# A helical minibinder for bacterial ribosomal protein uS2

This site on uS2, a protein of the bacterial small ribosomal subunit, mixes greasy side chains with many acidic ones. A binder has to cover the hydrophobic surface while leaving the neighbouring carboxylates either solvated or paired.

Target sequence: MAKYKTPKVEELLDAGVHFGHQTKRWHPKMEPYIFAVRKNIHIIDLEATDKGLKEACEFLFEKAKSGQQIIFVGTKKQAREVVENEAKRSGALYVTERWIGGTLTNFRVIKRNIDKLVGQMKDRESGELEKYTKKERLLIDREIEKQQRNIGGILTLNGDPAAMFVVDARRERTAIREAKRAGVPVVALVDTNSDPGQVDIVIPGNDDAIKSIAMILKVVSTAVEEGYKEFANKSQANKEPEAAVKPVESSADTAVQVSVDEAPRISDDAALDESLKETVEVLEEEVEQAVDEDESKTVKTSKEE

Starting binder, 71 residues in three helices: GSSSSSRWRRRMIQLARFLMRPVMRRLDEADDVEEIDKAVRRYFLMKEIVKLLQSGGNNFREILYYVRMLR

The predicted pose of the binder on its target:
């Protein structure tokens, strides 16, 4: 039983996940993930997206369930806020300002910077900075703010994380290279202009539209959150608030059926739309009858008891 | 019986796949993003219907949900 839910296909469609980059450039290795090309728009295969999402969620859930650290990386302007918010909600670490070279491959140096920042924040709160001039305190404050933007999301990083999630594989090439060298698995949202070859779990999808980025991040971060919740239950009673976003489901309606099964050959839009509508109505009627038959069996069984 | 349900499902799959052909033709003829999106949406909804029909089990209401979305 899954503790998290991947989106329905209509939710992916509504978020625009299937619209690749509107550029002339694409990466040839993305070809298996492209459904169609129309008017210089790559249409991403949402079956591949769904498969990638399920694989990513299962993988990240298991890493979080074991208590291991996960880093969300997204420095693209439209992704920064969503990445930070979803990482904080799920209990993951994050990098949103920029990836500092050496974060994984030279962690000893990064750890020194983390320790310095934590010390400076402690000194500021305790009044130790009163020994400096007002100008010196201003410069120290600016340094603290700069470092918080760069490394504030990884203050508790304690070595190599179990996984890294990346919003834009092309933009985050340095982070991905470091993860590969360090043996850290990479899960990424990969658009048609990005190289999937260095990504261990590819989620093909639109990495430019805020709705698409937010949809993918919320799904992945929910799996991470549920994994950490299970870890906390097993190790002892610390509870993270559950933050579930429920998709809106459309209601079904009943339509009058037409029992025409044949599609005539049509050359104009009005005639084509009518033939498609008639065939859909036949399909709907057949399925409604199957639903009614199934529910009738349930009532019959109950009555005989 | 299961053989009756299996035949019904194969028939419904054939009907859904028949619908995919005019949807793909609309995609080939589409001139703007709105028409492209409409055709792509219907295509993926129909593929989901086929997957549900193939998976079997007691999923008739879920199939009906997607069929109604084809409108």
């Amino acid at each position: 039983m899954a503790k998290y839910k991947t989106p329905k296909v209509e939710e992916l469609l509504d978020a625009g996940v299937h619209f690749g980059h509107q550029t002339k450039r694409w990466h040839p290795k993305m070809e298996p993930y492209i459904f169609a090309v129309r008017k210089n728009i790559h249409i991403i295969d949402l079956e591949a997206t769904d498969k990638g999402l399920k694989e990513a969620c299962e993988f990240l859930f298991e890493k979080a369930k074991s208590g291991q650290q996960i880093i969300f990386v997204g420095t693209k302007k439209q992704a920064r806020e969503v990445v930070e918010n979803e990482a904080k909600r799920s209990g993951a670490l994050y990098v949103t300002e920029r990836w500092i070279g050496g974060t994984l491959t030279n962690f000893r140096v990064i750890k020194r910077n983390i320790d310095k920042l934590v010390g400076q924040m402690k000194d500021r709160e305790s009044g130790e900075l009163e020994k400096y001039t007002k100008k010196e305190r201003l410069l120290i404050d600016r340094e603290i703010e700069k470092q918080q933007r760069n490394i504030g999301g990884i203050l508790t990083l304690n070595g190599d994380p179990a996984a890294m999630f990346v919003v834009d594989a092309r933009r985050e090439r340095t982070a991905i290279r470091e993860a590969k060298r360090a043996g850290v698995p990479v899960v990424a949202l990969v658009d048609t202009n990005s190289d999937p070859g260095q990504v261990d779990i590819v989620i093909p999808g639109n990495d430019d539209a805020i709705k698409s980025i937010a949809m993918i991040l919320k799904v992945v971060s929910t799996a991470v959150e549920e994994g950490y919740k299970e870890f906390a239950n097993k190790s002892q009673a610390n509870k993270e608030p559950e933050a579930a976003v429920k998709p809106v489901e459309s209601s079904a309606d009943t339509a009058v059926q037409v029992s025409v099964d044949e599609a005539p050959r049509i050359s104009d839009d009005a005639a084509l739309d009518e033939s498609l509508k008639e065939t859909v109505e036949v399909l709907e009627e057949e399925v409604e009858q199957a639903v009614d038959e199934d529910e009738s069996k349930t009532v019959k069984t109950s009555k005989e008891e | 019986g299961s053989s009756s349900s299996s035949r019904w499902r194969r028939r419904m799959i054939q009907l859904a796949r028949f619908l995919m052909r005019p949807v793909m033709r609309r995609l080939d003829e589409a001139d703007d993003v709105e028409e492209i999106d409409k055709a792509v949406r219907r295509y993926f909804l129909m593929k989901e219907i086929v997957k549900l029909l193939q998976s079997g089990g007691n999923n008739f209401r879920e199939i009906l949900y997607y069929v109604r979305m084809l409108r």

All structures and binding outcomes here are computed predictions rather than measurements. Each round makes one or more swaps in the binder, starting from the best design so far and comparing against it.

## The target's N-terminal face

Round 1 makes Asp37Glu in helix 2, where the aspartate hydrogen bonds to target His18 and rests against Phe19. In a word, the prediction is neutral, and the swap is not kept. Glutamate retains the Phe19 contact but loses the hydrogen bond as the binder shifts, which suggests that this bond is dispensable.

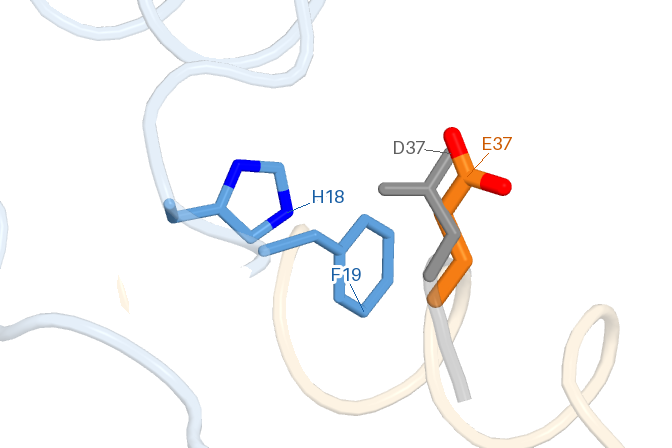
Asp37Glu beside target His18 and Phe19, with the old side chain gray, the new one orange and target residues blue. In every panel, a dashed line is a polar contact in that particular model; a bond that most other predictions lack is treated as absent in the text.

Round 2 makes Tyr65Lys in helix 3, replacing a side chain that lies against target Glu10 and hydrogen bonds to it. Introduced into the binder, the swap leaves predicted affinity about the same and is not kept. Lysine forms a salt bridge with Glu10 but also approaches target Lys8, so attraction and repulsion may offset each other.

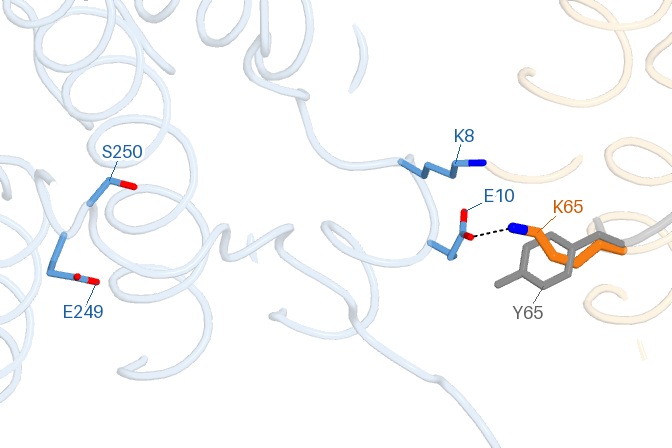
Tyr65Lys with target Lys8, Glu10, Glu249 and Ser250.

Round 3 makes Phe44Leu in helix 2, where the ring sits among target Leu13, Phe35, Asp45 and Leu46. The predicted outcome is a large loss of affinity, so phenylalanine stays. The variant cannot be placed reliably on the target, leaving no new contacts to interpret. Leucine is also hydrophobic, so the ring's size and flat shape probably matter.

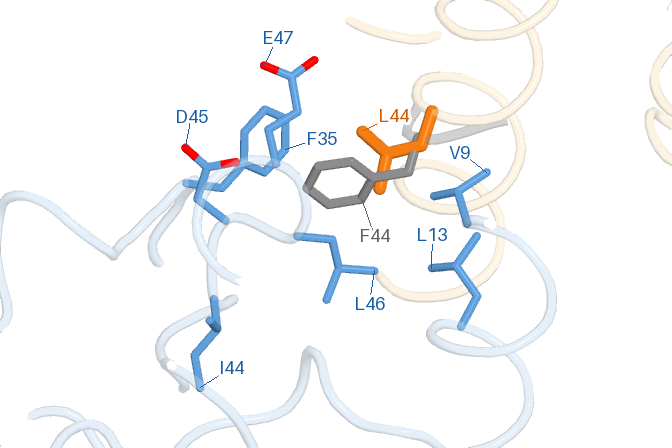
Phe44Leu among target residues including Leu13, Phe35, Asp45 and Leu46.

## The target's acidic helix and the Glu10 edge

Round 4 makes Pro22Asp in helix 1, where proline only grazes target Leu272. Neutral sums up the prediction, and the swap is dropped. Aspartate in turn just brushes target Leu276, so neither side chain seems to contribute much.

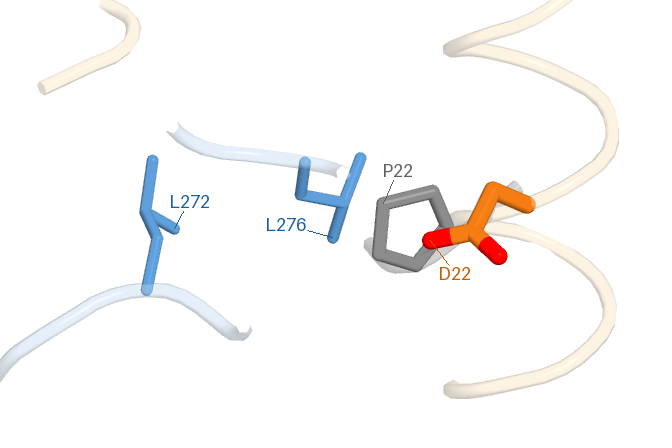
Pro22Asp near target Leu272 and Leu276.

Round 5 makes Ile63Ser in helix 3, at a contact with target Val287. With this swap in place, predicted affinity is compromised, and isoleucine stays. Serine hardly reaches the valine, and binder Trp8 loses its hydrogen bond to target Glu286. The isoleucine likely both covers a hydrophobic spot and helps seat neighbouring parts of the binder.

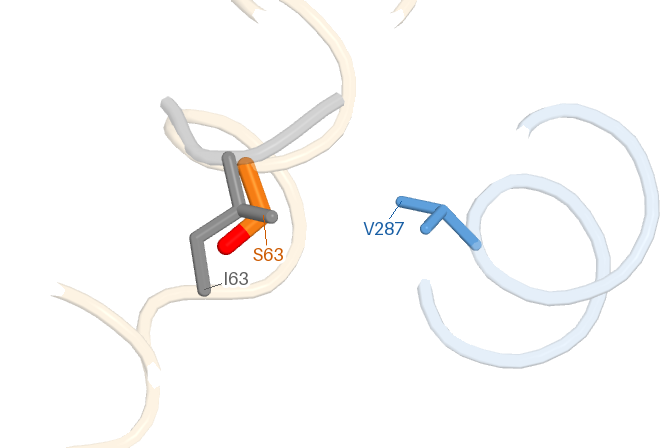
Ile63Ser opposite target Val287.

Round 6 makes Tyr65Val, again removing the tyrosine that hydrogen bonds to target Glu10. The predicted outcome is essentially no change in affinity, and the starting design stands. Valine makes no lasting contact with the target. Together with round 2, this suggests that the tyrosine's contact adds little.

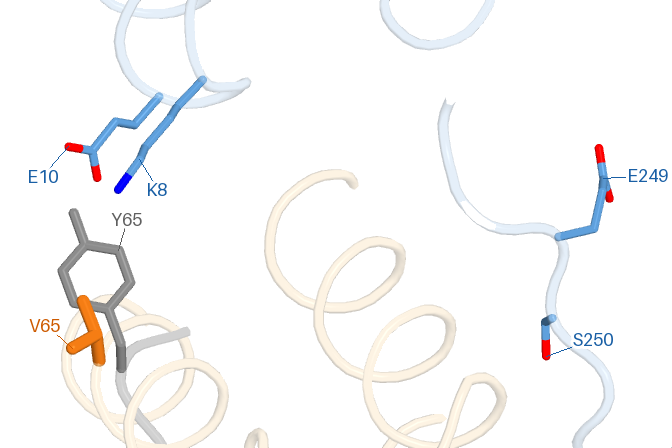
Tyr65Val with target Lys8, Glu10, Glu249 and Ser250.

Round 7 makes Leu19Ala in helix 1, where leucine presses against target Leu276, Thr279 and Val280. In a word, the prediction is better, and this becomes the best design so far. Alanine keeps only the Thr279 contact, but binder Val23 now meets target Leu276, and binder Lys38 and Arg42 reach target Ile266. Removing bulk may let the surrounding surfaces fit more closely, and alanine is also well suited to a helix.

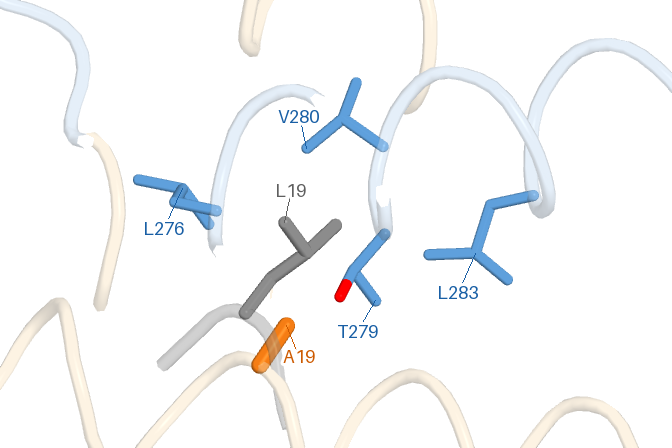
Leu19Ala facing target Leu276, Thr279, Val280 and Leu283.

## Both target surfaces and the binder's periphery

Round 8 adds Met12Pro/Asp28Glu/Val33Phe/Arg68Asn to the Leu19Ala design. Binder Met12 lies against target Leu283 and Glu286, Asp28 pairs with target Arg38, and Val33 skims target Phe19 and Ile41. Binder Arg68 forms salt bridges with target Asp261, Glu284 and Glu288. Introduced together, the swaps severely compromise predicted affinity and are discarded.

Binder Phe33 settles against target Phe19, but the salt bridges from positions 28 and 68 disappear and Pro12 makes little contact. The binder shifts, and its Trp8 loses hold of target Glu286 and Val287. A proline within helix 1 and the lost charge pairs are plausible causes, though this round cannot separate them.

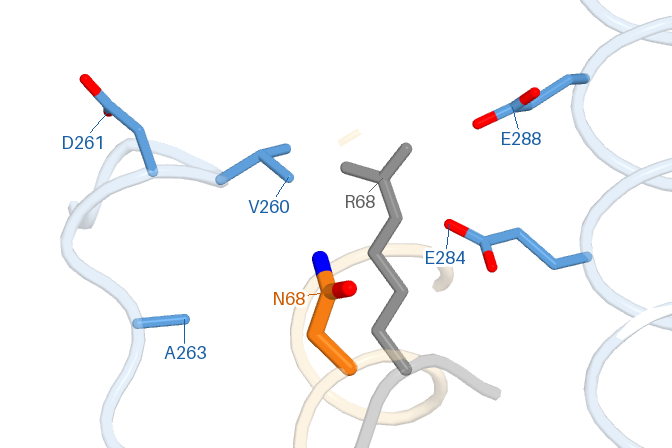
Arg68Asn with target residues including Asp261, Glu284 and Glu288.

Round 9 makes Gln54Glu at a helix 2 position with no persistent target contact. The predicted outcome is about the same affinity, and the swap is not kept. Glutamate also finds no partner, so its charge probably lies too far from the target to matter.

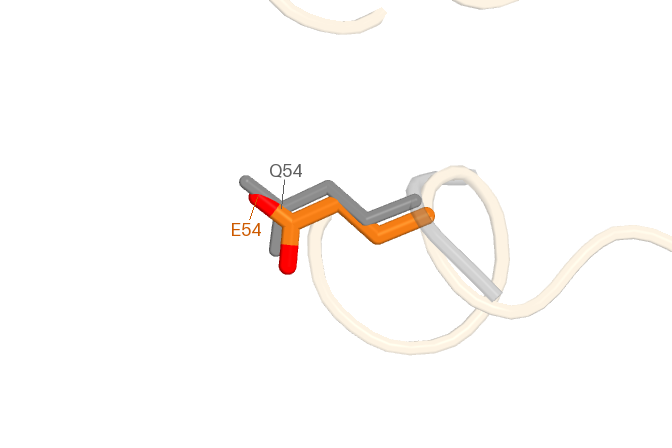
Gln54Glu, with no target residue close enough to draw.

Round 10 makes Trp8Pro/Asp31Glu/Arg41Met/Phe44Tyr. Binder Trp8 hydrogen bonds to target Glu286 and covers Val287 and Ala290, while the binder's loop residue Asp31 grazes target Lys39. Binder Arg41 touches target Leu13 and pairs with Asp14, and binder Phe44 occupies its site by target Phe35. The prediction, in a word, is worse, and none of the swaps is kept.

Pro8 makes no stable contact, Glu31 remains marginal, and Met41 touches target Leu13 and Ile266 without a salt bridge. Tyr44 hydrogen bonds to the backbone of target Leu46 but gives up Phe35 and Asp45. Either aromatic change or the lost charge pair could account for the decline.

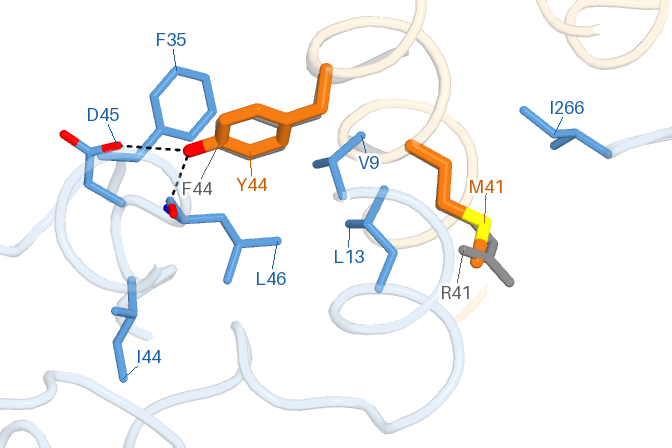
Phe44Tyr and Arg41Met with target residues including Leu13, Phe35, Leu46 and Ile266.

Round 11 makes Val23Trp in helix 1, where valine touches target Leu276. Once in the binder, the swap lowers predicted affinity, so valine stays. Tryptophan still touches Leu276 and nearby residues gain contacts, but binder Lys38 and Arg42 lose target Ile266. The bulky ring may undo the fit gained in round 7.

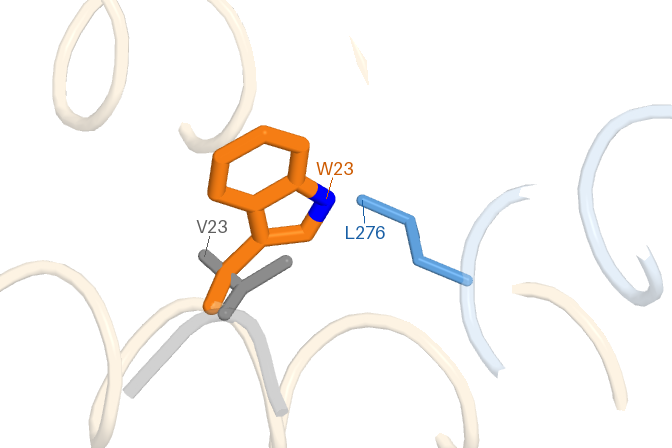
Val23Trp beside target Leu276.

Round 12 makes Ser6Arg early in helix 1, where serine has no regular partner on the target. The predicted outcome is no appreciable change in affinity, and the swap is set aside. Arginine also stays unpaired, suggesting that extra positive charge alone does little, even against an acidic site.

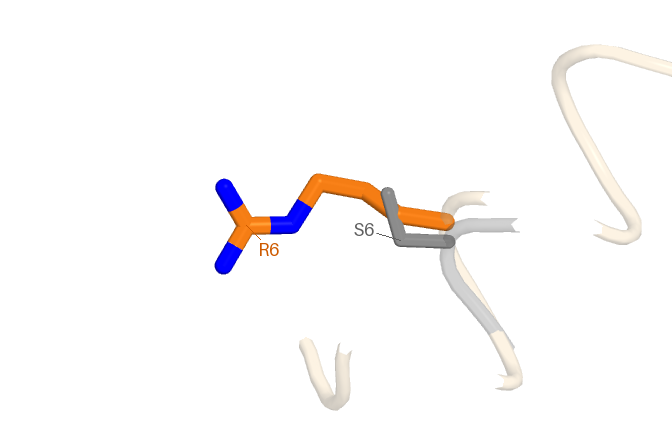
Ser6Arg, with no target residue near enough to be shown.

Round 13 makes Asp28Ser/Arg41Ala/Arg42Phe/Phe44Ile. Binder Asp28 and Arg41 form salt bridges with target Arg38 and Asp14, respectively. Binder Arg42 leans on target Ile266 and Leu272, and binder Phe44 on the patch around target Leu13 and Phe35. In short, the prediction is far worse, and the set is discarded.

Both salt bridges go and the binder shifts. Phe42 meets target Leu276 and Val280, while Ile44 touches only target Val9. Losing the ring at position 44 is a likely contributor given round 3, but the other swaps may share the blame.

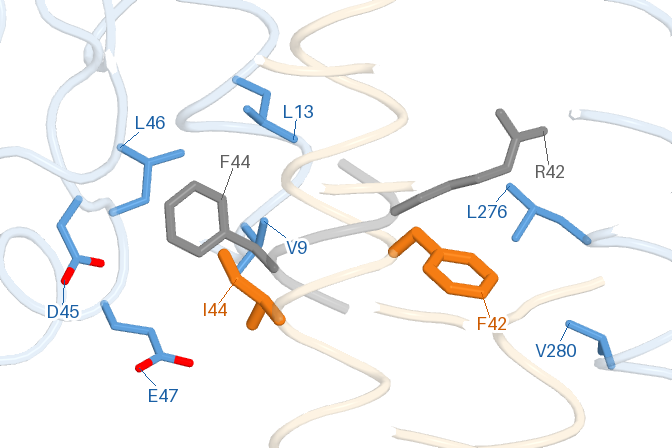
Phe44Ile and Arg42Phe with target residues including Val9, Leu13, Leu276 and Val280.

## Around target Phe35 and the loop before the acidic helix

Round 14 makes Leu27Tyr in helix 1, where leucine contacts target Phe35 and Arg38. Introduced into the binder, the swap weakens predicted affinity and is not kept. Tyrosine retains Arg38 but trades Phe35 for target Ala36, and contacts with target Pro264 and Ile266 are lost elsewhere. The larger side chain may disturb the fit against that loop.

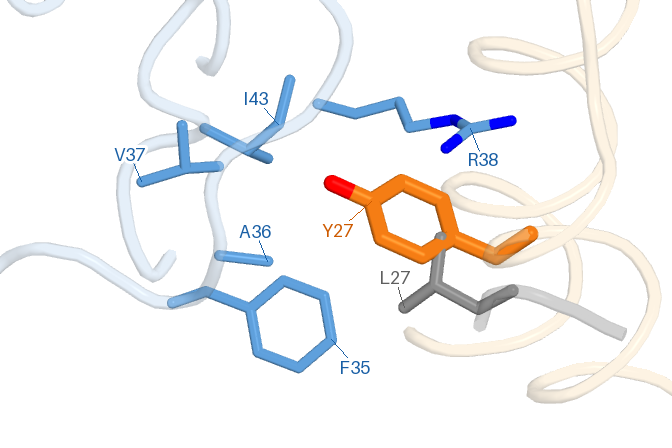
Leu27Tyr with target residues including Phe35, Ala36 and Arg38.

Round 15 makes Ser6Arg/Arg17Met/Pro22Ile/Tyr43Ile. Binder Ser6 and Arg17 have no stable target contacts, Pro22 now rests on target Leu276, and Tyr43 lies against target Phe35. The predicted outcome is a gain of affinity, and all four swaps are carried forward.

Met17 reaches target Val258, Ile22 spans target Leu272, Ser275 and Leu276, and binder Ile43 preserves the Phe35 contact. Binder Arg26 gains salt bridges with target Asp269 and Asp273, although a few hydrophobic contacts are lost elsewhere. Arg6 remains unpaired and, given round 12, probably adds little. Broader hydrophobic coverage by helix 1 is a reasonable explanation, but no single swap can be credited.

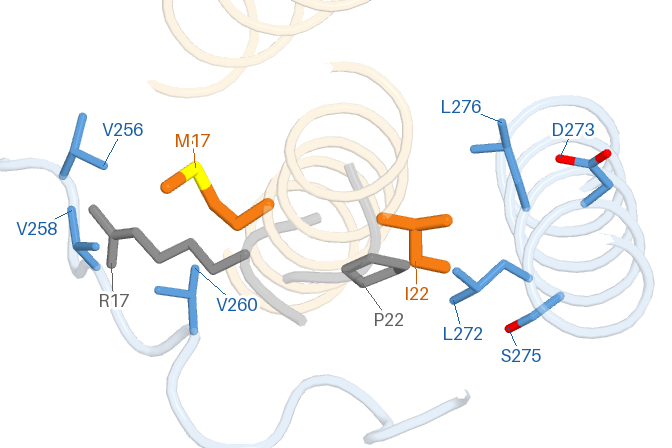
Pro22Ile and Arg17Met with target residues including Val258, Leu272, Ser275 and Leu276.

## The whole interface

The best design overall carries Ser6Arg/Arg17Met/Leu19Ala/Pro22Ile/Tyr43Ile. It is predicted to bind far better than the starting design, and its interface is modelled with confidence.

Final binder sequence: GSSSSRRWRRRMIQLAMFAMRIVMRRLDEADDVEEIDKAVRRIFLMKEIVKLLQSGGNNFREILYYVRMLR

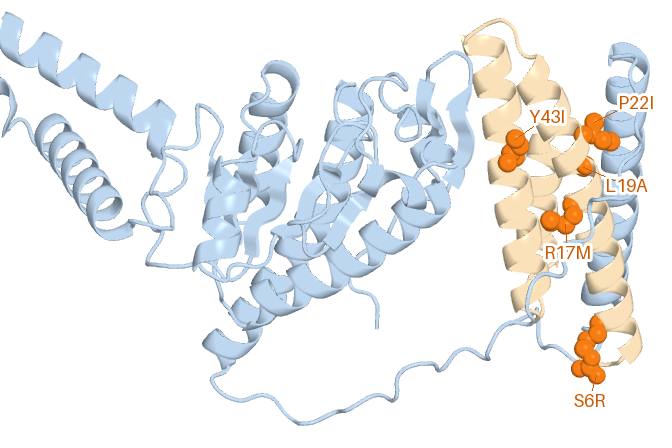
The final complex, with the target pale blue, the binder pale orange and side chains that differ from the start as orange spheres.

The predictions favor hydrophobic anchors on both target surfaces. The clearest are phenylalanine at binder position 44, against target Leu13, Phe35 and Leu46, and isoleucine at binder position 63, against target Val287. Along helix 1 they favor closely matched sizes, with alanine at 19, valine at 23 and leucine at 27. Binder Met17, Ile22 and Ile43 are supported only as a group.

The favored design also keeps binder Trp8 and Met12 against the acidic helix. It pairs binder Arg26, Arg41 and Arg68 with target carboxylates and binder Asp28 with target Arg38, although none of these positions is tested alone. Binder positions 6, 37, 54 and 65 tolerate the swaps tried. The predictions argue against replacing the ring at 44 with an aliphatic side chain, making 63 small and polar, or putting large aromatics at 23 or 27. Less directly, they also argue against prolines at 8 or 12 and against removing established salt bridges.